# A helical minibinder against a bacterial DUF4258 protein

A tyrosine sits on one strand of the target, a bacterial DUF4258 domain-containing protein, where both helices of a 69-residue minibinder meet it. All structures and outcomes described here are computed predictions, and none comes from an experiment.

Target sequence: MIKIRGLIWDDWNKEHIAKHGISVEEVEEVCHESYETVESYRKRILIEGKTRKGKALTIVLSPEDRDLQPYDNGIYYPITAFEREVEK

Starting binder sequence: QSALVRESKRFVRALMRAIRSRRRLLLDRSGSGRLTPAGQAMQADEEAIARNFAQEVQRDEEEERRRQQ

Predicted complex (target, then binder):
């Protein structure tokens, strides 16, 4: 399990996830409380988790900014987040 | 293929699967089985992000081939 210590937000990623109906708070909640790593590539990670209200999210995190400059360890930039359908 | 290339291909496939699996949440409320115009745009945005990662994989494959020489 990758340890997430903090997330980087700017106008772009806030607006991007808002288009999918996802708030910064929902992403923060999943990343700090309850998630599973599904896949990774060059330290980019695909995670899945649920908010406390049961909203199932897929989130893509990057360890680098847009100029490929790395953040400190445990600091990631959410590239996107969206809700997925969950079936029993 | 190297471990990096295999991992990156798995990542892209998993992301595309997740993008496709949300389709039911983007359907219009009429029950027509069609995406709303906003849903189509959201789908295209995420597919573009996934395509960007696939291009990174292709560049990684090319770099590995050069290093073998």
């Amino acid at each position: 399990m990758i340890k997430i210590r903090g997330l980087i937000w700017d106008d772009w990623n806030k607006e991007h996830i808002a288009k999918h109906g996802i708030s910064v708070e929902e992403v923060e909640e999943v990343c700090h409380e309850s998630y599973e790593t599904v896949e990774s590539y060059r330290k980019r990670i695909l995670i899945e988790g649920k908010t406390r209200k049961g909203k199932a999210l897929t989130i893509v995190l990057s360890p680098e900014d847009r100029d490929l400059q790395p953040y400190d360890n445990g600091i990631y930039y959410p590239i996107t987040a969206f809700e997925r359908e969950v079936e029993k | 293929q190297s471990a990096l290339v295999r991992e990156s291909k798995r990542f892209v496939r998993a992301l595309m699967r997740a993008i496709r699996s949300r389709r039911r949440l983007l359907l219009d409320r009429s029950g027509s089985g069609r995406l709303t115009p906003a849903g189509q745009a959201m789908q295209a945005d995420e597919e573009a992000i996934a395509r960007n990662f696939a291009q990174e994989v292709q560049r990684d494959e090319e770099e590995e081939r050069r290093r073998q020489q």

That tyrosine is Tyr41. The target's site also includes Leu46, Val60 and Phe82 on strands, His16 and His20 on a helix, and a charged stretch from Glu83 to Glu85.

## Tyr41 and the binder's first helix

The first mutant, S8G, is predicted to be a far better binder than the starting design. The binder's Ser8, in helix 1, rests against target Tyr41, whereas glycine hardly reaches it. In helix 2, the backbones of Glu56 and Val57 gain hydrogen bonds to Tyr41 and Val57 packs against it, although binder Ala14 eases off target Glu39. Removing the serine side chain probably lets the tyrosine settle between the helices. Gly8 is carried forward.

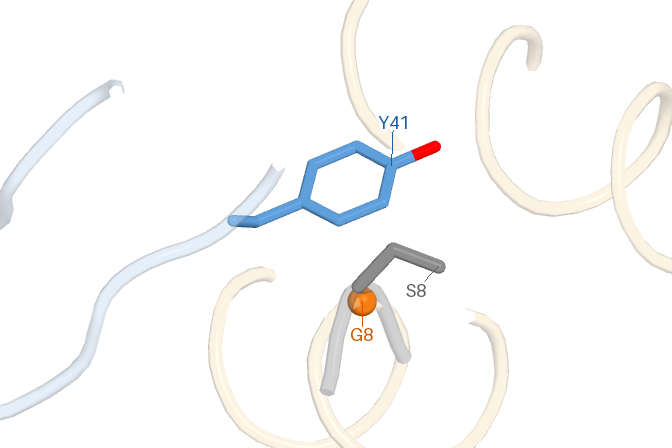
S8G beside target Tyr41, with the old side chain in gray, the new residue in orange and the target in blue. Here and below, any dashes link polar atoms that lie close in one sampled model; the text counts only contacts that most of the models share.

Upon G8W/A14L, the complex is predicted to form far less readily. Before the change, binder Gly8 only grazes target Tyr41, and binder Ala14 lies lightly by target Val38, Glu39 and Leu46. Afterwards the binder cannot be placed reliably, so there are no new contacts to read. Crowding is a plausible cause, but either substitution could be responsible. Both are dropped.

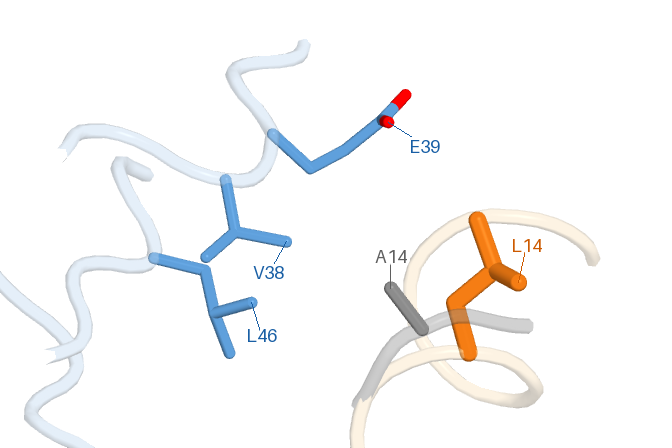
A14L with target Val38, Glu39 and Leu46.

Once S21K is made, the binder is expected to hold the target about as tightly as the best design so far. Its Ser21, in helix 1, just brushes target Arg84 and Glu85. Lysine reaches target Glu87 but also brings its positive charge near Arg84, and the effects may cancel. Serine stays.

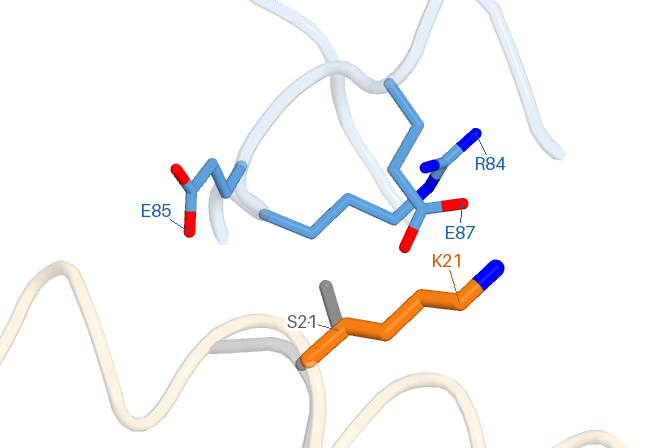
S21K with target Arg84, Glu85 and Glu87.

Applied to this binder, L15M/R24K is predicted to be neutral for binding. At position 15, methionine trades leucine's packing against target Leu46 and Phe82 for contact with Val60. At position 24, lysine lies against target Glu85 without arginine's salt bridges to Glu85 and Glu87. Both helix 1 substitutions preserve the general character of the side chain, which may explain the tolerance. Neither is kept.

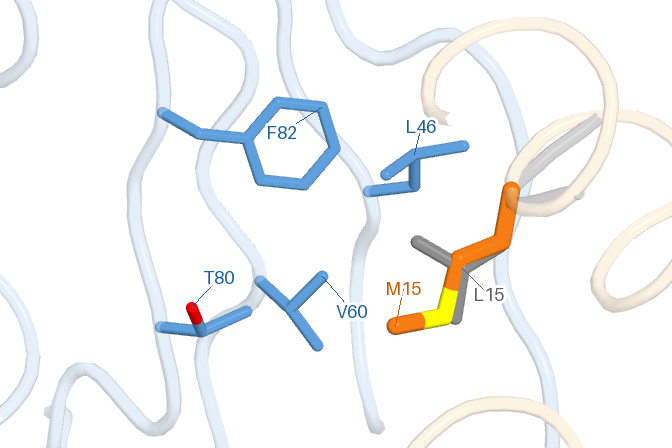
L15M with target Leu46, Val60, Thr80 and Phe82.

With D28R, the modelled grip on the target tightens. The binder's Asp28, late in helix 1, has no lasting partner, while arginine forms a salt bridge with target Glu85. Binder Arg29 also pairs with target Glu83, binder Ser21 hydrogen-bonds to the Glu85 backbone, and binder Arg22 leans on target His20. A long cation probably suits this mostly acidic stretch better than a short anion. Arg28 joins Gly8 in the best design so far.

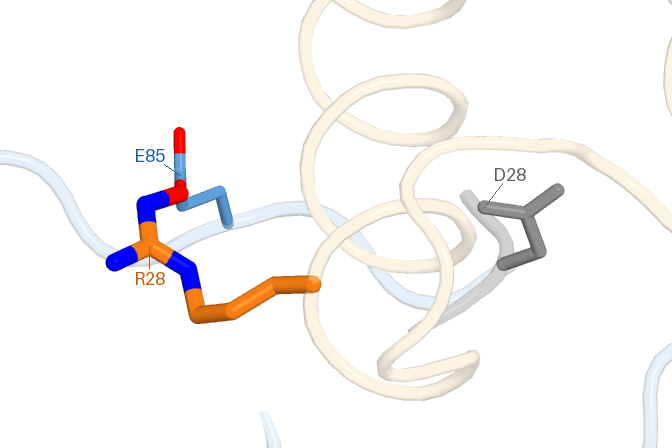
D28R with target Glu85, the earlier binder superimposed on the new pose.

## The strands and the neighboring histidines

F11V is, by prediction, a far worse binder. In helix 1, Phe11 spreads across target Glu39, Ser40, Tyr41, Arg44, Ile45 and Leu46. Valine reaches only the segment from Glu39 to Tyr41, and binder Leu15 also loses target Leu46. A short, branched side chain apparently cannot fill the space that the ring occupies, so Phe11 stays.

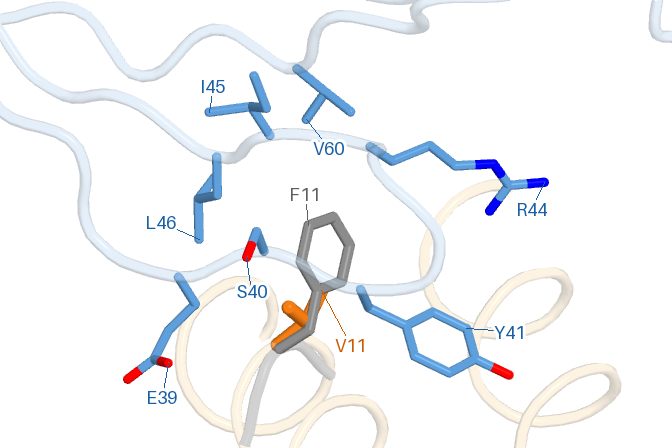
F11V with target Glu39, Ser40, Tyr41, Arg44, Ile45, Leu46 and Val60.

Upon S21N/E46L, the complex is computed to form about as readily as before. The binder's Glu46, in helix 2, hydrogen-bonds to target His16, His20 and Thr80. Leucine gives up those bonds but still lies against His20 and Phe82. Binder Asn21 keeps the bond to the target's Glu85 backbone, adds one to Glu87, and packs against Arg84 and Glu85. Gains may offset losses, or both substitutions may matter little. The pair is set aside.

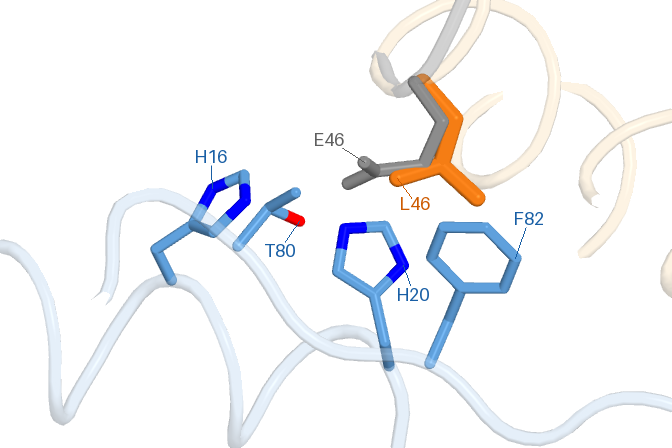
E46L with target His16, His20, Thr80 and Phe82.

Once I49L is made, the predicted hold is about as tight as that of the best design so far. In helix 2, Ile49 touches target Thr80. Leucine adds target Ile79, and binder Met42 reaches target Lys19. These extra contacts bring no evident gain, and isoleucine remains.

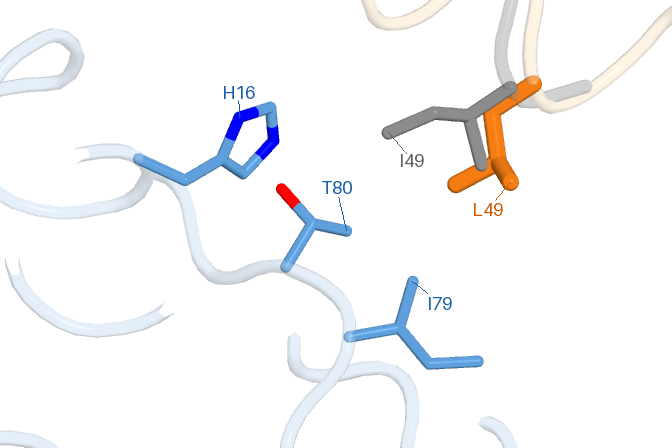
I49L with target His16, Ile79 and Thr80.

V57L, farther along helix 2, is predicted to be neutral for binding. Leucine loses valine's packing against target Tyr41 but keeps the backbone hydrogen bond, which needs no particular side chain. A new salt bridge from binder Glu56 to target Arg42 may help compensate. Valine is retained.

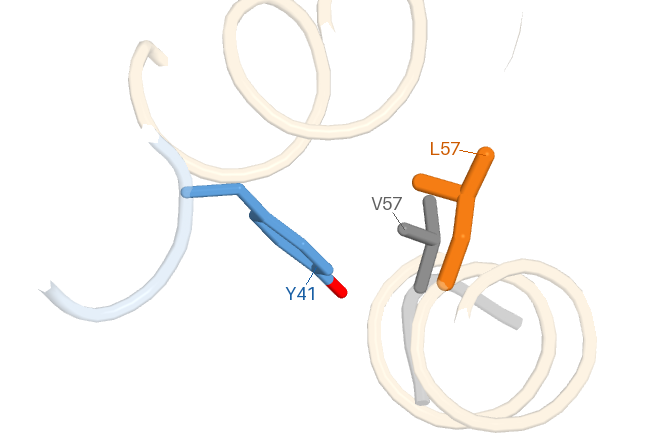
V57L with target Tyr41.

The computed grip of the E7S/R24N mutant neither tightens nor loosens. Binder position 7 only skims target Ser40 and Tyr41 with either residue. At position 24, asparagine gives up the salt bridge to target Glu85, perhaps at little cost because binder Arg28 also pairs with that glutamate. Neither substitution is adopted.

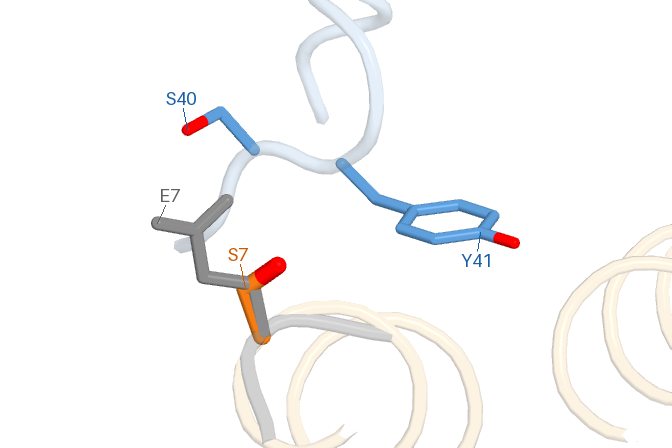
E7S with target Ser40 and Tyr41.

## The second helix and the target's charged stretch

L25G/F53Y is predicted to be a worse binder. In helix 1, Leu25 lies along target Glu83, Arg84 and Glu85, and glycine abandons that surface. Binder Ser21 and Arg24 lose their bonds to Glu85 too. In helix 2, Phe53 touches target Tyr41, Arg44 and Val60, of which tyrosine keeps only Arg44. Lost packing and glycine's tendency to loosen helices could both contribute, but this mutant does not separate the substitutions. Both are discarded.

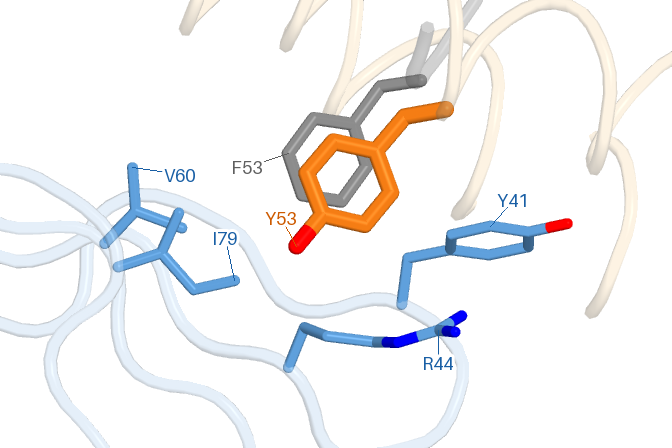
F53Y with target Tyr41, Arg44, Val60 and Ile79.

Upon E46I/F53Y, the complex is expected to form about as readily as with the best design so far. Binder Ile46 loses glutamate's hydrogen bonds but stays against target His20 and Phe82, while binder Tyr53 keeps target Arg44 and Val60. Tolerance of the tyrosine here suggests that L25G drives the previous loss, although the differing partner substitutions leave this uncertain. The pair is not carried forward.

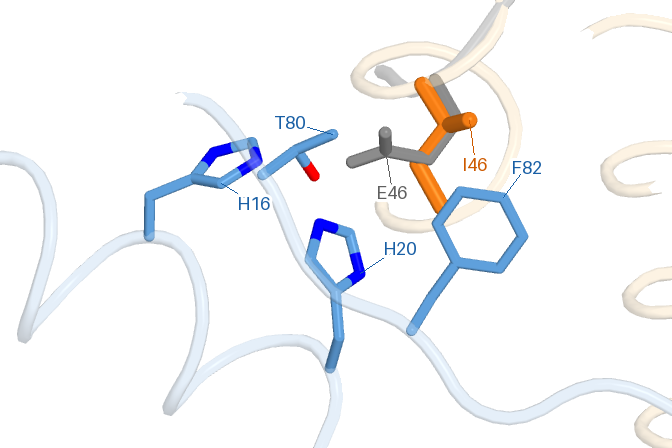
E46I with target His16, His20, Thr80 and Phe82.

Once F11N/E46N is made, the binder is predicted to grip far more loosely. Its Asn11 touches target Glu39 and Tyr41 and hydrogen-bonds to the Arg44 backbone, but the ring's broad packing is gone. Binder Asn46 retains only target Phe82, losing His16, His20 and Thr80. The result fits the cost of removing Phe11 seen with valine, though position 46 may share the blame. Neither asparagine is kept.

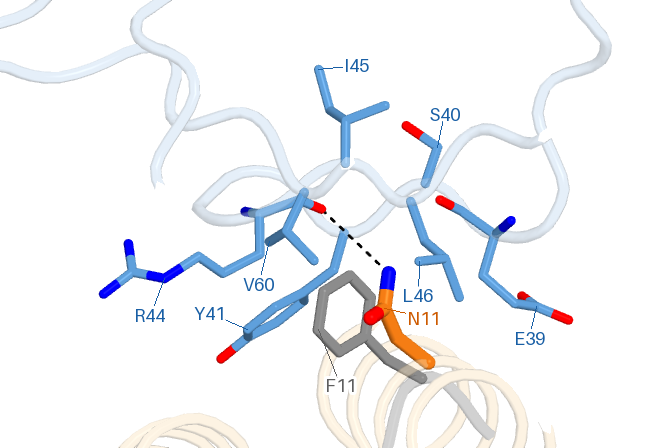
F11N with target Glu39, Ser40, Tyr41, Arg44, Ile45, Leu46 and Val60.

Applied alone, E46R is predicted to be highly detrimental to binding. Arginine still hydrogen-bonds to target His20 and lies against it and Phe82, but the bonds to His16 and Thr80 vanish. Binder Arg22 also loses its hold on His20. Since mutants with leucine or isoleucine here manage without glutamate's hydrogen bonds, the likelier problem is a long cation close to Arg22 and the histidines. The substitution is rejected.

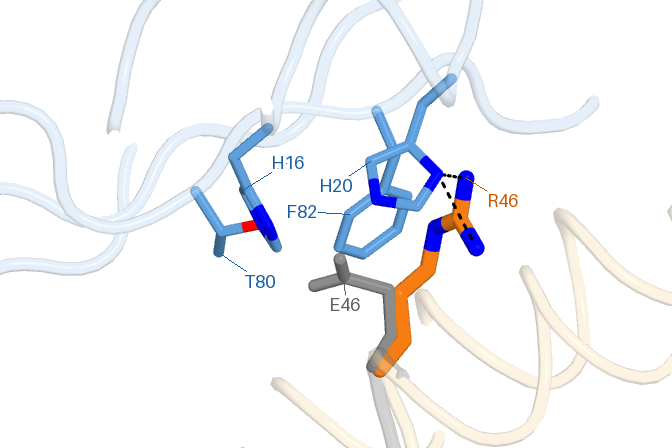
E46R with target His16, His20, Thr80 and Phe82.

The modelled grip of the F53W mutant loosens. Tryptophan keeps phenylalanine's contacts with target Tyr41, Arg44 and Val60 and adds Ile79. Elsewhere, however, the binder's Leu15, Arg22 and Ile49 lose their packing against the target's Leu46, His20 and Thr80, respectively. The larger ring may disturb the seating of both helices, and Phe53 stays.

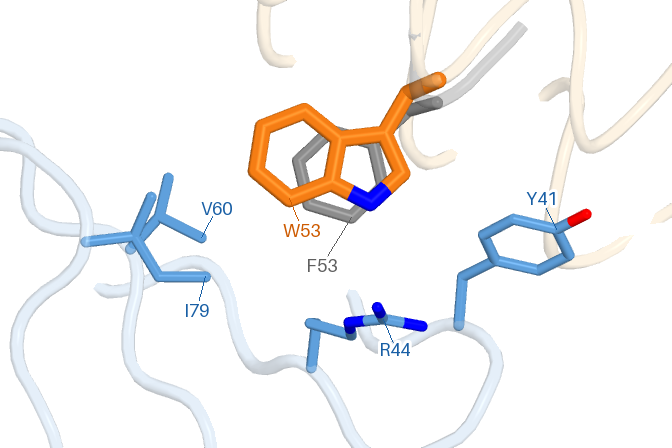
F53W with target Tyr41, Arg44, Val60 and Ile79.

L25F is expected to be a worse binder. The ring covers the same target residues as leucine, Glu83 to Glu85. Despite some new contacts nearby, binder Leu15 leaves target Phe82 and binder Arg29 loses its salt bridge to Glu83. Together with the glycine mutant, this suggests that an intermediate size fits best. Leucine is retained.

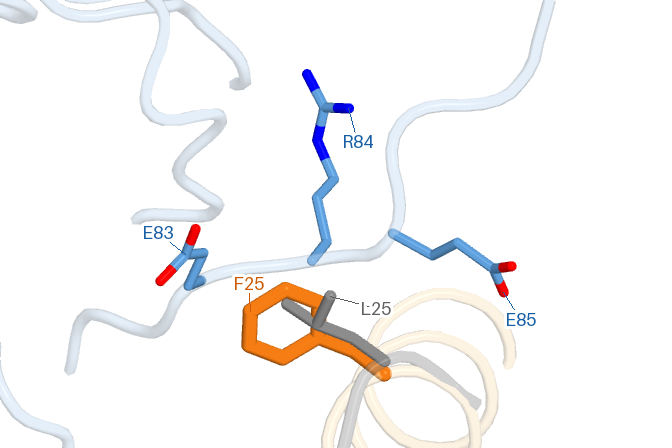
L25F with target Glu83, Arg84 and Glu85.

## The surface around target Phe82

Upon R22A/E46L, the complex is predicted to form more readily. Binder Ala22 gives up arginine's contacts with target His20 but still touches Phe82. Binder Leu46 lies against both without glutamate's hydrogen bonds. In helix 2, Met42 now reaches target Phe82, and Asp45 takes over hydrogen bonding to target His16 and His20.

Removing the opposite charges together may give Phe82 a more nonpolar cover while the histidines find another partner. E46L brings no gain when paired with S21N, and R22A is never tried alone, so the credit belongs to the pair. Both are carried forward.

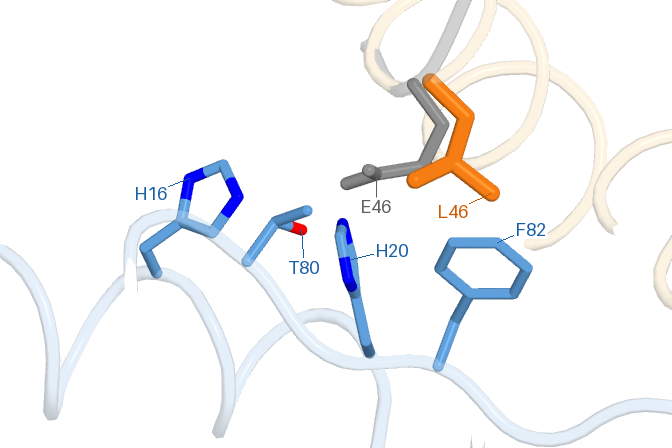
E46L, from the R22A/E46L mutant, with target His16, His20, Thr80 and Phe82.

Once I19M is made, the binder is expected to hold about as tightly as the best design so far. In helix 1, Ile19 rests on target Phe82, which methionine scarcely reaches. Other binder residues around that ring may make this contact dispensable. Isoleucine stays.

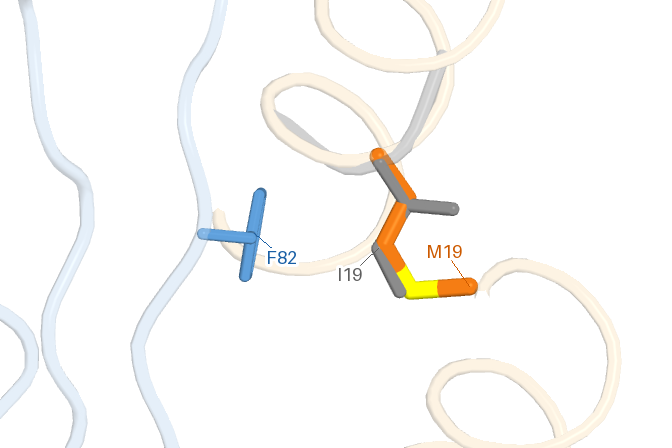
I19M with target Phe82.

Applied to this binder, L15M is predicted to be neutral for binding. Methionine again exchanges target Leu46 and Phe82 for Val60, and one nonpolar contact surface seems to serve about as well as the other. Leucine is kept.

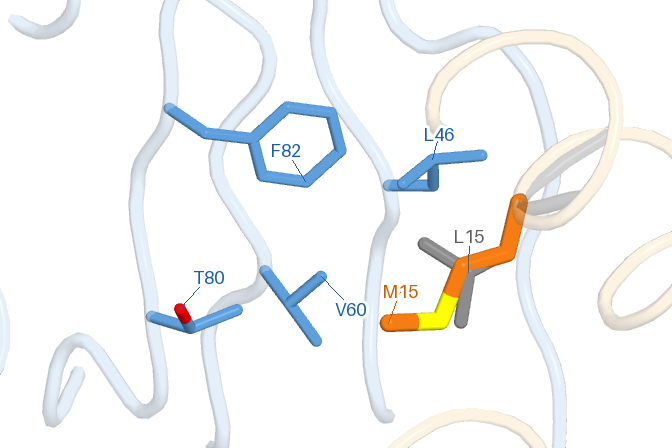
L15M as a single substitution, with target Leu46, Val60, Thr80 and Phe82.

## The whole interface

The best design overall carries S8G/R22A/D28R/E46L. It is predicted to bind far better than the starting design, and its interface is modelled with confidence.

Final binder sequence: QSALVREGKRFVRALMRAIRSARRLLLRRSGSGRLTPAGQAMQADLEAIARNFAQEVQRDEEEERRRQQ

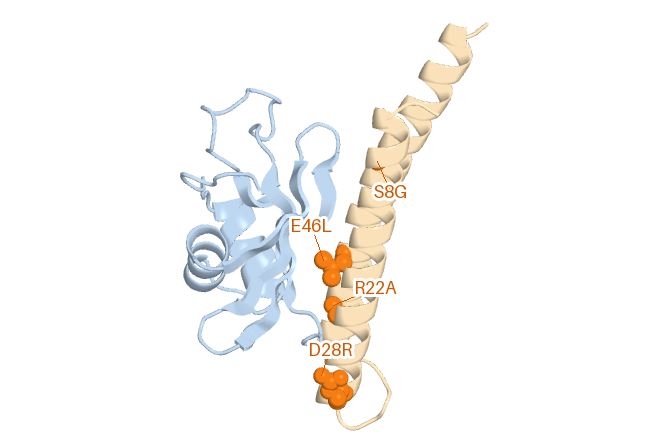
The final complex, with the target in pale blue, the binder in pale orange and the side chains that differ from the start as orange spheres.

Around target Tyr41, the predictions favor leaving room: glycine at binder position 8, with the backbone at 56 and 57 available for hydrogen bonds. On the strands they favor phenylalanine at binder position 11 and a ring of similar size at 53. Along the target's charged stretch, they favor leucine at binder position 25 and arginine at 28, facing Glu85. Near target Phe82 and the histidines, they favor binder Ala22 together with Leu46, leaving Asp45 to supply the hydrogen bonds. Binder positions 7, 15, 19, 21, 24, 49 and 57 tolerate the alternatives tried.

The predictions argue against a smaller residue at binder position 11, arginine at 46, tryptophan at 53, phenylalanine or probably glycine at 25, and added bulk at 8 and 14 together. Overall they favor side chains sized to their part of the target, which leave neighboring contacts in place.